# Substitutions in a minibinder against a DUF4326 protein

Target, a DUF4326 domain-containing protein from Halobacteriales (possibly one domain of it): MTEKQTTLTGEIQTRLVNQRNTDAYDVDIGRADGGTSHMMNTEIGEPGWLGNPYPVSDYSREESIANYREDFLARVDQDEAFREAVEDLRGRTLACWCKPKPCHGDVILEYLRE

Starting minibinder, 94 residues: SVLENFGYINENFDKIKEYLAQGKSPQAVNKKFDAIQQLLEDMAEDIREDPKNRKANLAILLAIKARLDLFAGVKSPSREGVLKLLNRMIGELQ

Predicted starting complex, target first:
């Protein structure tokens, strides 16, 4: 499903769900290919293109999110194609594997609310 | 929790078995191994925070390994990723 979502007040709302409990999402923001495909090495739109290079198997959750934030914000600032692809996520349902725990999806949502 | 993620991992192994029997695409199978990869990464965090249950957690990882080995003939980059992470986690607890 590729439809944009809005709140009851009519505001466009990007949502983040944990896909272990649902198939109802538009964009998978996780890594792909056994964790090897992620945001820093994957073409825009291919599986893993929004994935976090800093898995919690190797980093504390706080370090993982902080490192992702730095790389994500740098890339949206420096790469117009990536920024436009990220802006197109507005109103879509993004799927992670982490919620209700904090994750890199929170970084994307914060960016899109600004 | 470790046990909750173990349950989801087993559900995904069951789906892989079903998908293979149904002749589903390699991409559909690979995506199920990616699900296992992500659940295993989350489990790794929980295991690190639970050192007092080291033996029980090792037994869970060995059970996951036994199920993964049943799919050794399946060509999947995501299966290779699961195997690599799982072997590392087992080695750290032995």
């Amino acid at each position: 499903m590729t439809e944009k979502q809005t709140t009851l007040t009519g505001e466009i709302q990007t949502r983040l769900v944990n896909q272990r409990n649902t198939d109802a999402y538009d964009v998978d923001i996780g890594r792909a290919d056994g964790g090897t495909s992620h945001m820093m090495n994957t073409e825009i739109g291919e599986p893993g293109w929004l994935g976090n290079p800093y898995p919690v198997s190797d980093y504390s959750r706080e370090e993982s999110i902080a490192n992702y934030r730095e790389d994500f914000l740098a890339r949206v600032d420096q790469d117009e194609a990536f920024r436009e692809a990220v802006e197109d996520l507005r109103g879509r349902t993004l799927a992670c594997w982490c919620k209700p725990k904090p994750c890199h999806g929170d970084v994307i949502l914060e960016y899109l609310r600004e | 929790s470790v046990l909750e993620n173990f349950g989801y991992i087993n559900e995904n192994f069951d789906k892989i078995k079903e998908y293979l029997a149904q002749g589903k695409s390699p991409q559909a199978v690979n995506k199920k191994f990616d699900a296992i990869q992500q659940l295993l990464e989350d489990m790794a965090e929980d295991i690190r925070e639970d050192p007092k249950n080291r033996k029980a957690n090792l037994a869970i990882l060995l059970a996951i390994k036994a199920r993964l080995d049943l799919f050794a003939g399946v060509k999947s980059p995501s299966r290779e990723g699961v195997l690599k992470l799982l072997n590392r986690m087992i080695g750290e607890l032995q």

The target site is almost entirely loop. It takes in Q19, R20, Y25, D28, the stretches G30 to G35 and P55 to Y59, W97 and K101, along with R61 on a helix. The binder meets it mainly through helix 2, with further contacts from helices 1 and 4.

All structures and binding outcomes here are computed, and none is an experimental measurement. Each mutant is built on the incumbent, the best design so far, and compared with it.

## 1. Y8L/E45K

Model output for Y8L/E45K: greatly impaired binding to the target. In the starting design, binder Y8 on helix 1 rests against target R20 and hydrogen bonds to N21, while binder E45 on helix 2 touches target V56 and forms salt bridges with R61 and K101. The mutant cannot be placed reliably, so its contacts are unknown. A lysine facing basic residues is a plausible cause, though the lost aromatic ring may also matter. The starting design stays.

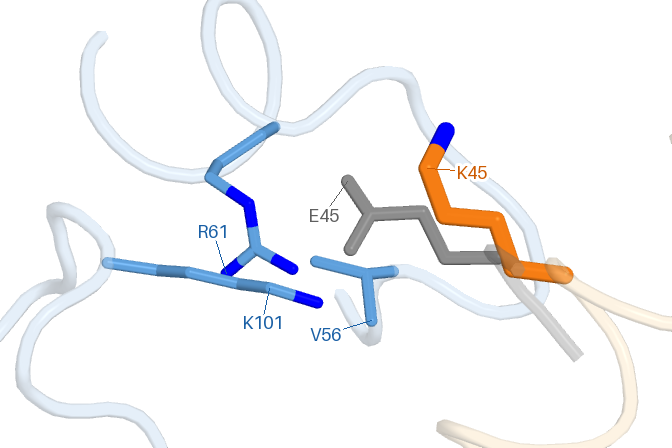
E45K with target V56, R61 and K101, showing the old side chain in gray, the new one in orange and the target's residues in blue. In every panel, a dashed line is a polar contact in that particular model; only those that persist from model to model count as bonds in the text.

## 2. N5R/A35V

For the N5R/A35V mutant, the interface is predicted to bind worse. Binder N5 on helix 1 gives up its hydrogen bond to target R20, and the arginine lies near the like-charged target K101. On helix 2, valine keeps the alanine's contact with target W97. Elsewhere, binder Y8, Q38 and D42 lose their links to target N21, W97 and K101, respectively. Repulsion and crowding are both possible, and neither substitution is kept.

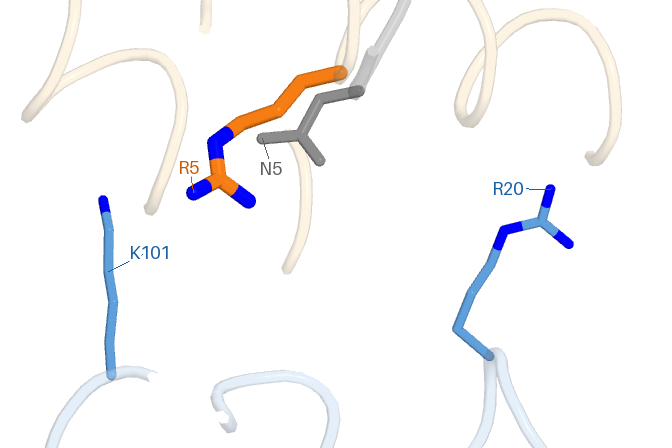
N5R with target R20 and K101.

## 3. A35I

With A35I, the binder's modelled hold on the target loosens. Isoleucine lies against target W97 as alanine does, and binder Y8 loses its hydrogen bond to target N21. These contacts explain little. One inference is that helix 2 sits too close to the tryptophan to benefit from a larger, branched side chain. The binder keeps A35.

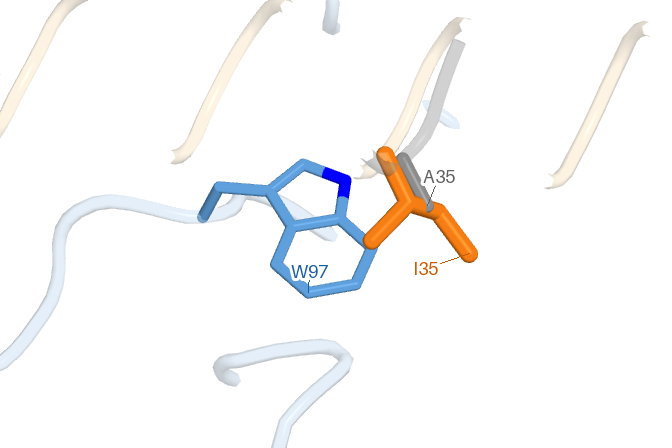
A35I with target W97.

## 4. Q38Y/L39E

Given Q38Y/L39E, the mutant is expected to surpass the incumbent in binding the target. Both original helix 2 residues lean on target W97. Binder Y38 keeps that contact, extends across target G30 and R31, and hydrogen bonds to the R31 backbone. Binder E39 trades the leucine's packing for a salt bridge with target R20.

Binder P77 also comes to touch target D33, while the binder's Y8 and D46 lose their bonds to target N21 and K101. A broad ring against the loop and an acid beside an arginine both make chemical sense, but their shares cannot be separated here. This mutant becomes the incumbent.

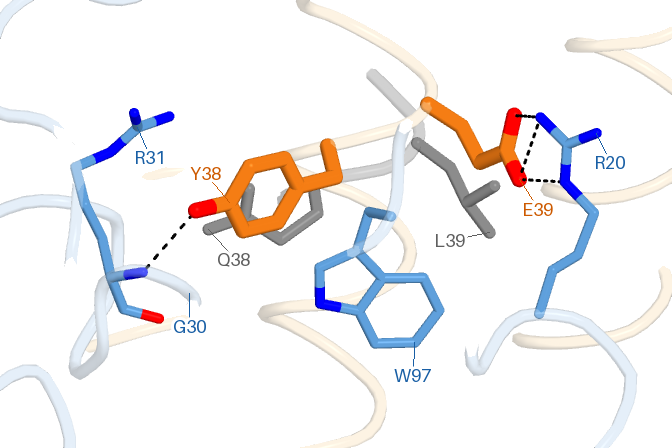
Q38Y/L39E with target R20, G30, R31 and W97.

## 5. K31E/L85F

K31E/L85F is evaluated for binding to the target, and the predicted effect is strongly unfavorable. Binder K31 on helix 2 hydrogen bonds to target Y25 and pairs with D28, whereas glutamate finds no lasting partner. On helix 4, phenylalanine settles against target S57, which the leucine only grazes. Binder N30 and A44 lose contact with target D33 and S57. Reversing the charge beside an aspartate is the likelier problem, although F85 may contribute. Both are discarded.

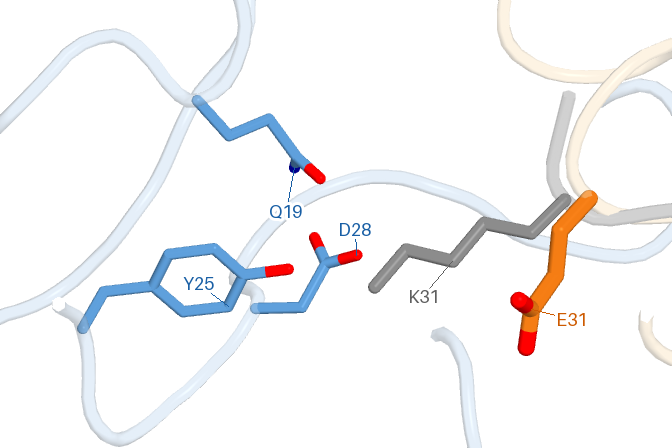
K31E with target Q19, Y25 and D28.

## 6. E41Y/L85I

Model output for E41Y/L85I: severely impaired binding to the target. Binder E41 on helix 2 forms a salt bridge with target R31 and touches S57. Tyrosine hydrogen bonds to R31 and covers R31, P55 and S57, but supplies no negative charge. Binder I85, like leucine, hardly reaches target S57.

Binder Q37 and D46 gain polar contacts, yet binder Y38 stops packing against target R31, and binder N30 and A44 lose their partners. The added ring may disturb its neighbors without making up for the ion pair. The incumbent stands.

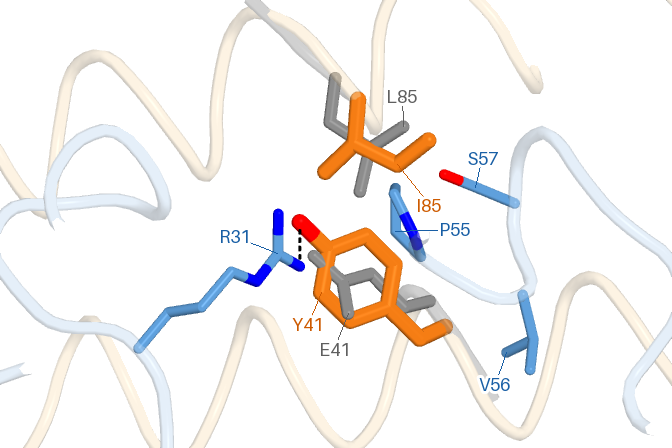
E41Y/L85I with target R31, P55, V56 and S57.

## 7. Y8F/D34I

For the Y8F/D34I mutant, the computed interface binds better. Binder F8 rests on target R20 just as the tyrosine does. Binder D34 on helix 2 touches target A32 and hydrogen bonds to the backbone of D33 and G34, and isoleucine exchanges these contacts for packing against target W97.

Binder Q37 gains a hydrogen bond to the target G34 backbone and binder L85 reaches target S57, while binder N30 and S78 lose contacts with target D33. Replacing an acid near D33 with a hydrocarbon may help, but neither substitution is tested alone. Both are carried forward.

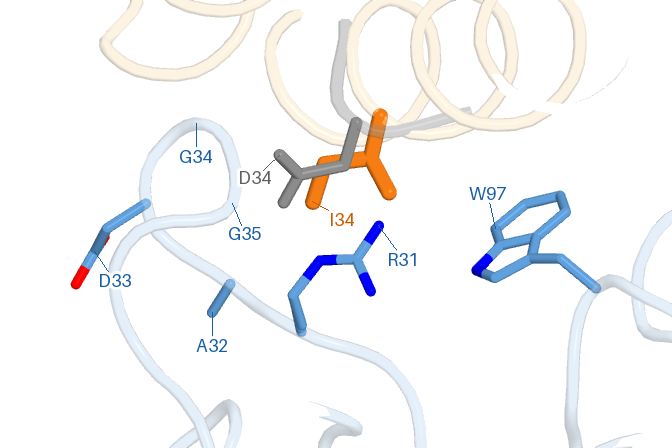
D34I with target R31, A32, D33, G34, G35 and W97.

## 8. E45D/R88D

With E45D/R88D, the predicted hold on the target loosens sharply. Binder E45 pairs with target R61, and binder R88 on helix 4 pairs with target D58. Neither aspartate keeps a stable contact. The first is probably too short, and the second carries the same charge as its former partner. Binder R48 also loses its hydrogen bond to the target V56 backbone, and binder L85 leaves target S57. The incumbent is retained.

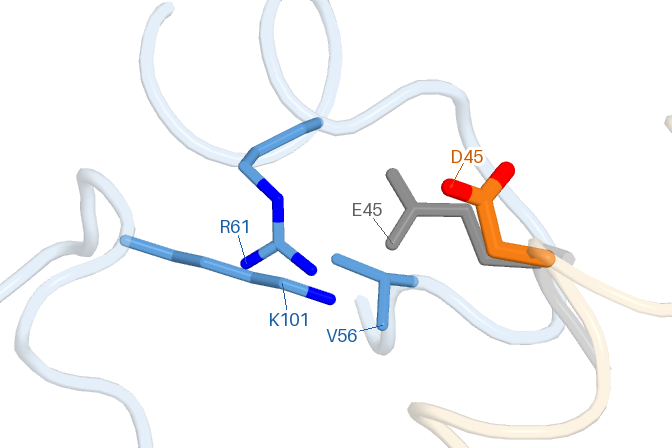
E45D with target V56, R61 and K101.

## 9. E39W

Given E39W, the mutant is expected to fall short of the incumbent in binding. Tryptophan packs against target R20 in place of the glutamate's salt bridge. R20 picks up bonds to binder D42 and the backbone of binder Y38, but loses binder F8. Binder D42 also lets go of target K101, and binder S78 of target G34. This single substitution suggests that an acid suits R20 better here than a bulky ring that rearranges its surroundings. E39 stays.

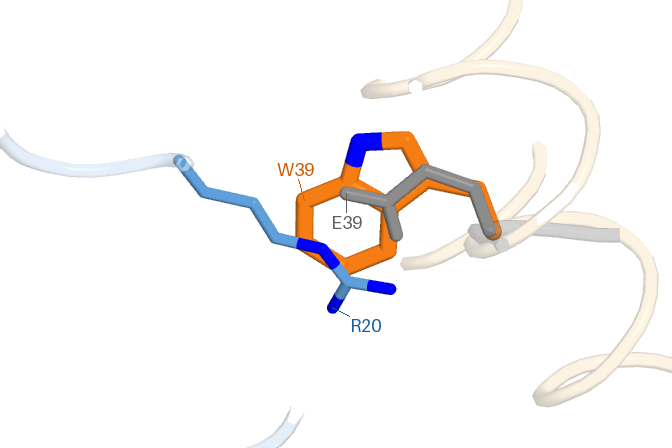
E39W with target R20.

## 10. Y38I

Y38I is assessed for target binding, and the computed verdict is strongly unfavorable. Isoleucine still touches target W97, but the tyrosine's packing against target R31 and its hydrogen bond to that residue's backbone disappear. No other contact changes, which points to the reach and polar tip of tyrosine as important beyond simple hydrophobic contact with W97. The binder keeps Y38.

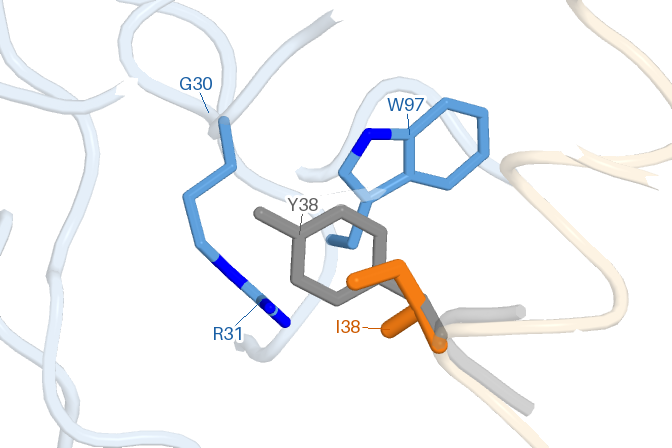
Y38I with target G30, R31 and W97.

## 11. K31R/A35M

Model output for K31R/A35M: much weaker binding to the target. In the incumbent, binder K31 hydrogen bonds to target Q19 and Y25, pairs with D28 and lies against W97. Arginine keeps the hydrogen bonds, but switches to target D23 and leaves W97. Binder M35 touches target R20 as well as W97, and binder S78 loses its bond to target G34. Conserving charge may not be enough at 31, or methionine may crowd position 35. Neither is adopted.

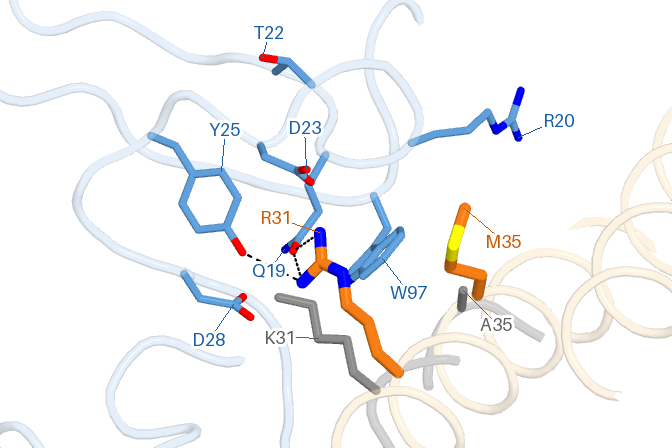
K31R/A35M with target Q19, R20, T22, D23, Y25, D28 and W97.

## 12. A35R/Q37M

For the A35R/Q37M mutant, the interface is modelled to bind worse. Binder R35 packs against target W97 and R20, bringing like charges together. Binder M37 on helix 2 spreads over target G34 and G35 but lacks the glutamine's hydrogen bond to the G34 backbone. Binder L85 loses target S57. The result fits a preference for a small residue at 35, though M37 may share responsibility. The incumbent is unchanged.

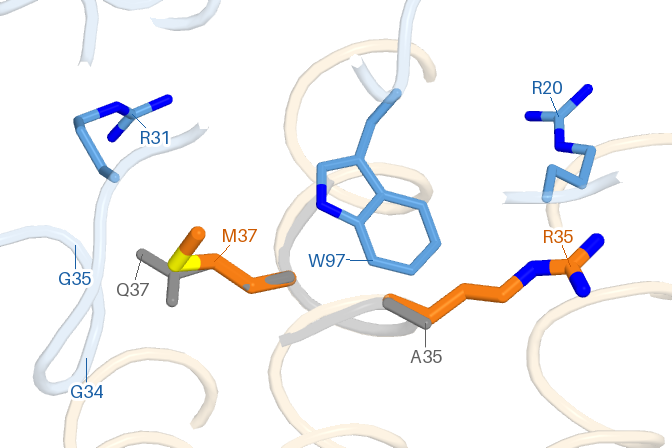
A35R/Q37M with target R20, R31, G34, G35 and W97.

## 13. S78G

With S78G, the binder's predicted hold on the target tightens. Binder S78 on helix 4 hydrogen bonds to the target G34 backbone, whereas glycine only brushes target D33 and G34. Binder N30 gains a hydrogen bond to the target D33 backbone, and binder I34 shifts from target W97 to G34. Binder Q37 loses its hydrogen bond to target G34, and binder L85 loses target S57.

The contacts do not clearly explain the gain. Removing the side chain may let the target loop settle more comfortably against the binder. This mutant is the new incumbent.

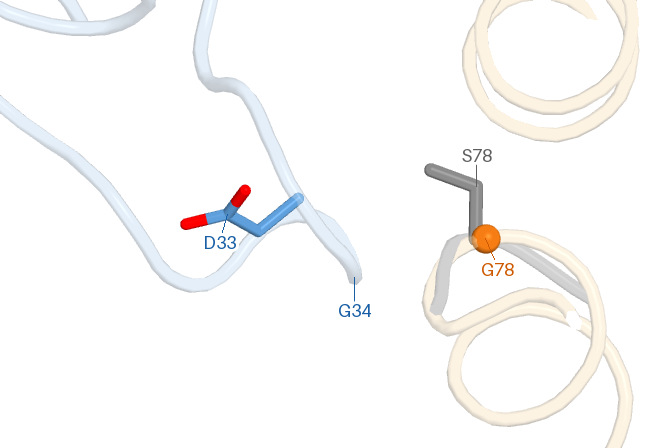
S78G with target D33 and G34.

## 14. Y38K

Given Y38K, the mutant is expected to bind far less well than the incumbent. Lysine lies against target W97 and C98, abandons target R31 and brings its charge near target R61. Binder Q37 regains its bond to target G34, but binder N30, K31 and D42 lose theirs to target D33, D28 and K101. As with isoleucine, the missing R31 contacts probably matter, and repulsion may add to the cost. Y38 is retained.

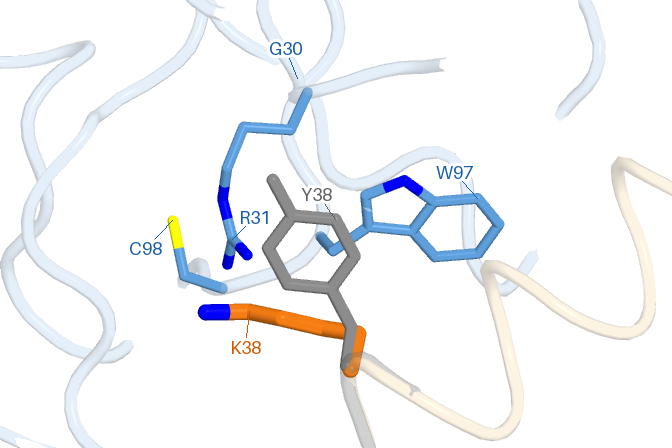
Y38K with target G30, R31, W97 and C98.

## 15. F8V/E41V

F8V/E41V is evaluated for binding, and the model's call is strongly unfavorable. In the incumbent, binder F8 covers target R20, while binder E41 pairs with target R31 and touches P55 and S57. The mutant yields no trustworthy arrangement with the target. Valine offers neither the ring nor the charge, and either loss could be responsible. Both substitutions are dropped.

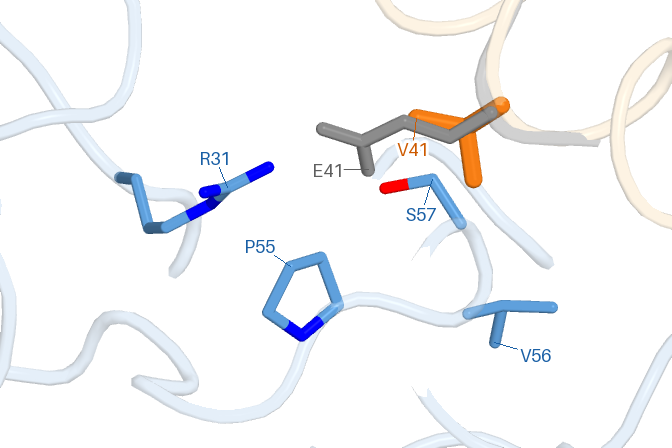
E41V with target R31, P55, V56 and S57.

## 16. Y38R

Model output for Y38R: greatly impaired binding to the target. Arginine keeps contact with target W97, but replaces the tyrosine's packing and hydrogen bond at target R31 with a close approach of like charges. Binder Q37 regains its bond to target G34, while binder N30, K31 and I34 lose contact with target D33, D28 and G34. Length and hydrogen-bonding capacity apparently cannot stand in for a neutral aromatic ring. Y38 stays.

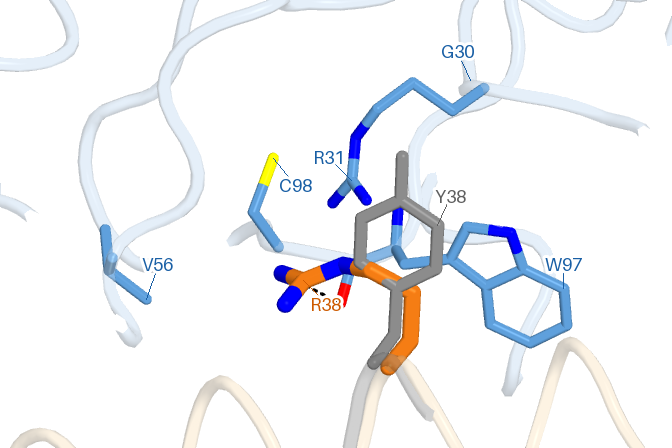
Y38R with target G30, R31, V56, W97 and C98.

## 17. E39N/L85F

For the E39N/L85F mutant, the interface is predicted to bind far worse. The shorter, neutral N39 loses the salt bridge with target R20 and finds no steady replacement. Binder F85 packs against target S57, while binder A44 loses that contact, as in mutant 5. New contacts from binder Q37 to target G34, and from binder E41 and E45 to target V56, do not compensate. The lost charge is a likely cause, but F85 could also interfere. The incumbent stands.

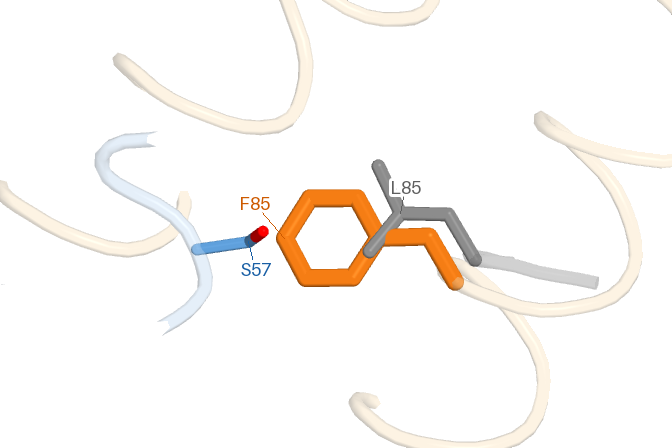
L85F with target S57.

## The best design

The best design is mutant 13, which carries Y8F/D34I/Q38Y/L39E/S78G. It is predicted to bind far better than the starting design, and its interface is modelled with confidence.

Final sequence: SVLENFGFINENFDKIKEYLAQGKSPQAVNKKFIAIQYELEDMAEDIREDPKNRKANLAILLAIKARLDLFAGVKSPGREGVLKLLNRMIGELQ

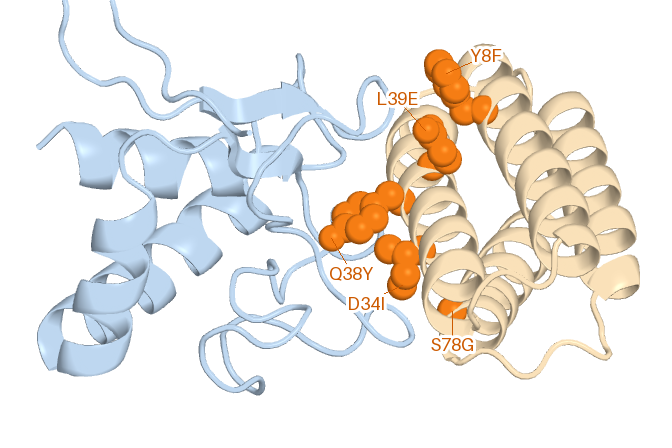
The whole final complex, with the target in pale blue, the binder in pale orange and the side chains that differ from the start as orange spheres.

## What this target wants

The predictions favor a helix 2 that presents tyrosine at 38, spanning target R31 and W97 and hydrogen bonding to the R31 backbone. Isoleucine, lysine and arginine each carry a large predicted cost there. Nearby, they favor a small alanine at binder position 35 against W97, since every larger residue tried belongs to a poorer mutant, though only isoleucine is tested alone.

Around this core, the favored design matches the target's charges. Binder E39 meets target R20, E41 meets R31, and D42 and E45 meet R61 and K101. In the opposite polarity, binder K31 meets target D28, and R88 meets D58. Only E39 is changed alone and D42 is never varied, so support for the individual pairs is less direct.

At the edges, the predictions favor glycine over serine at binder position 78 beside the target's D33 and G34. More tentatively, they favor an aromatic ring at 8 over target R20 and isoleucine at 34. They argue against placing positive charge near target R20, R31, R61 or K101, against shortening or neutralizing the paired acids, and against adding bulk merely to gain contact.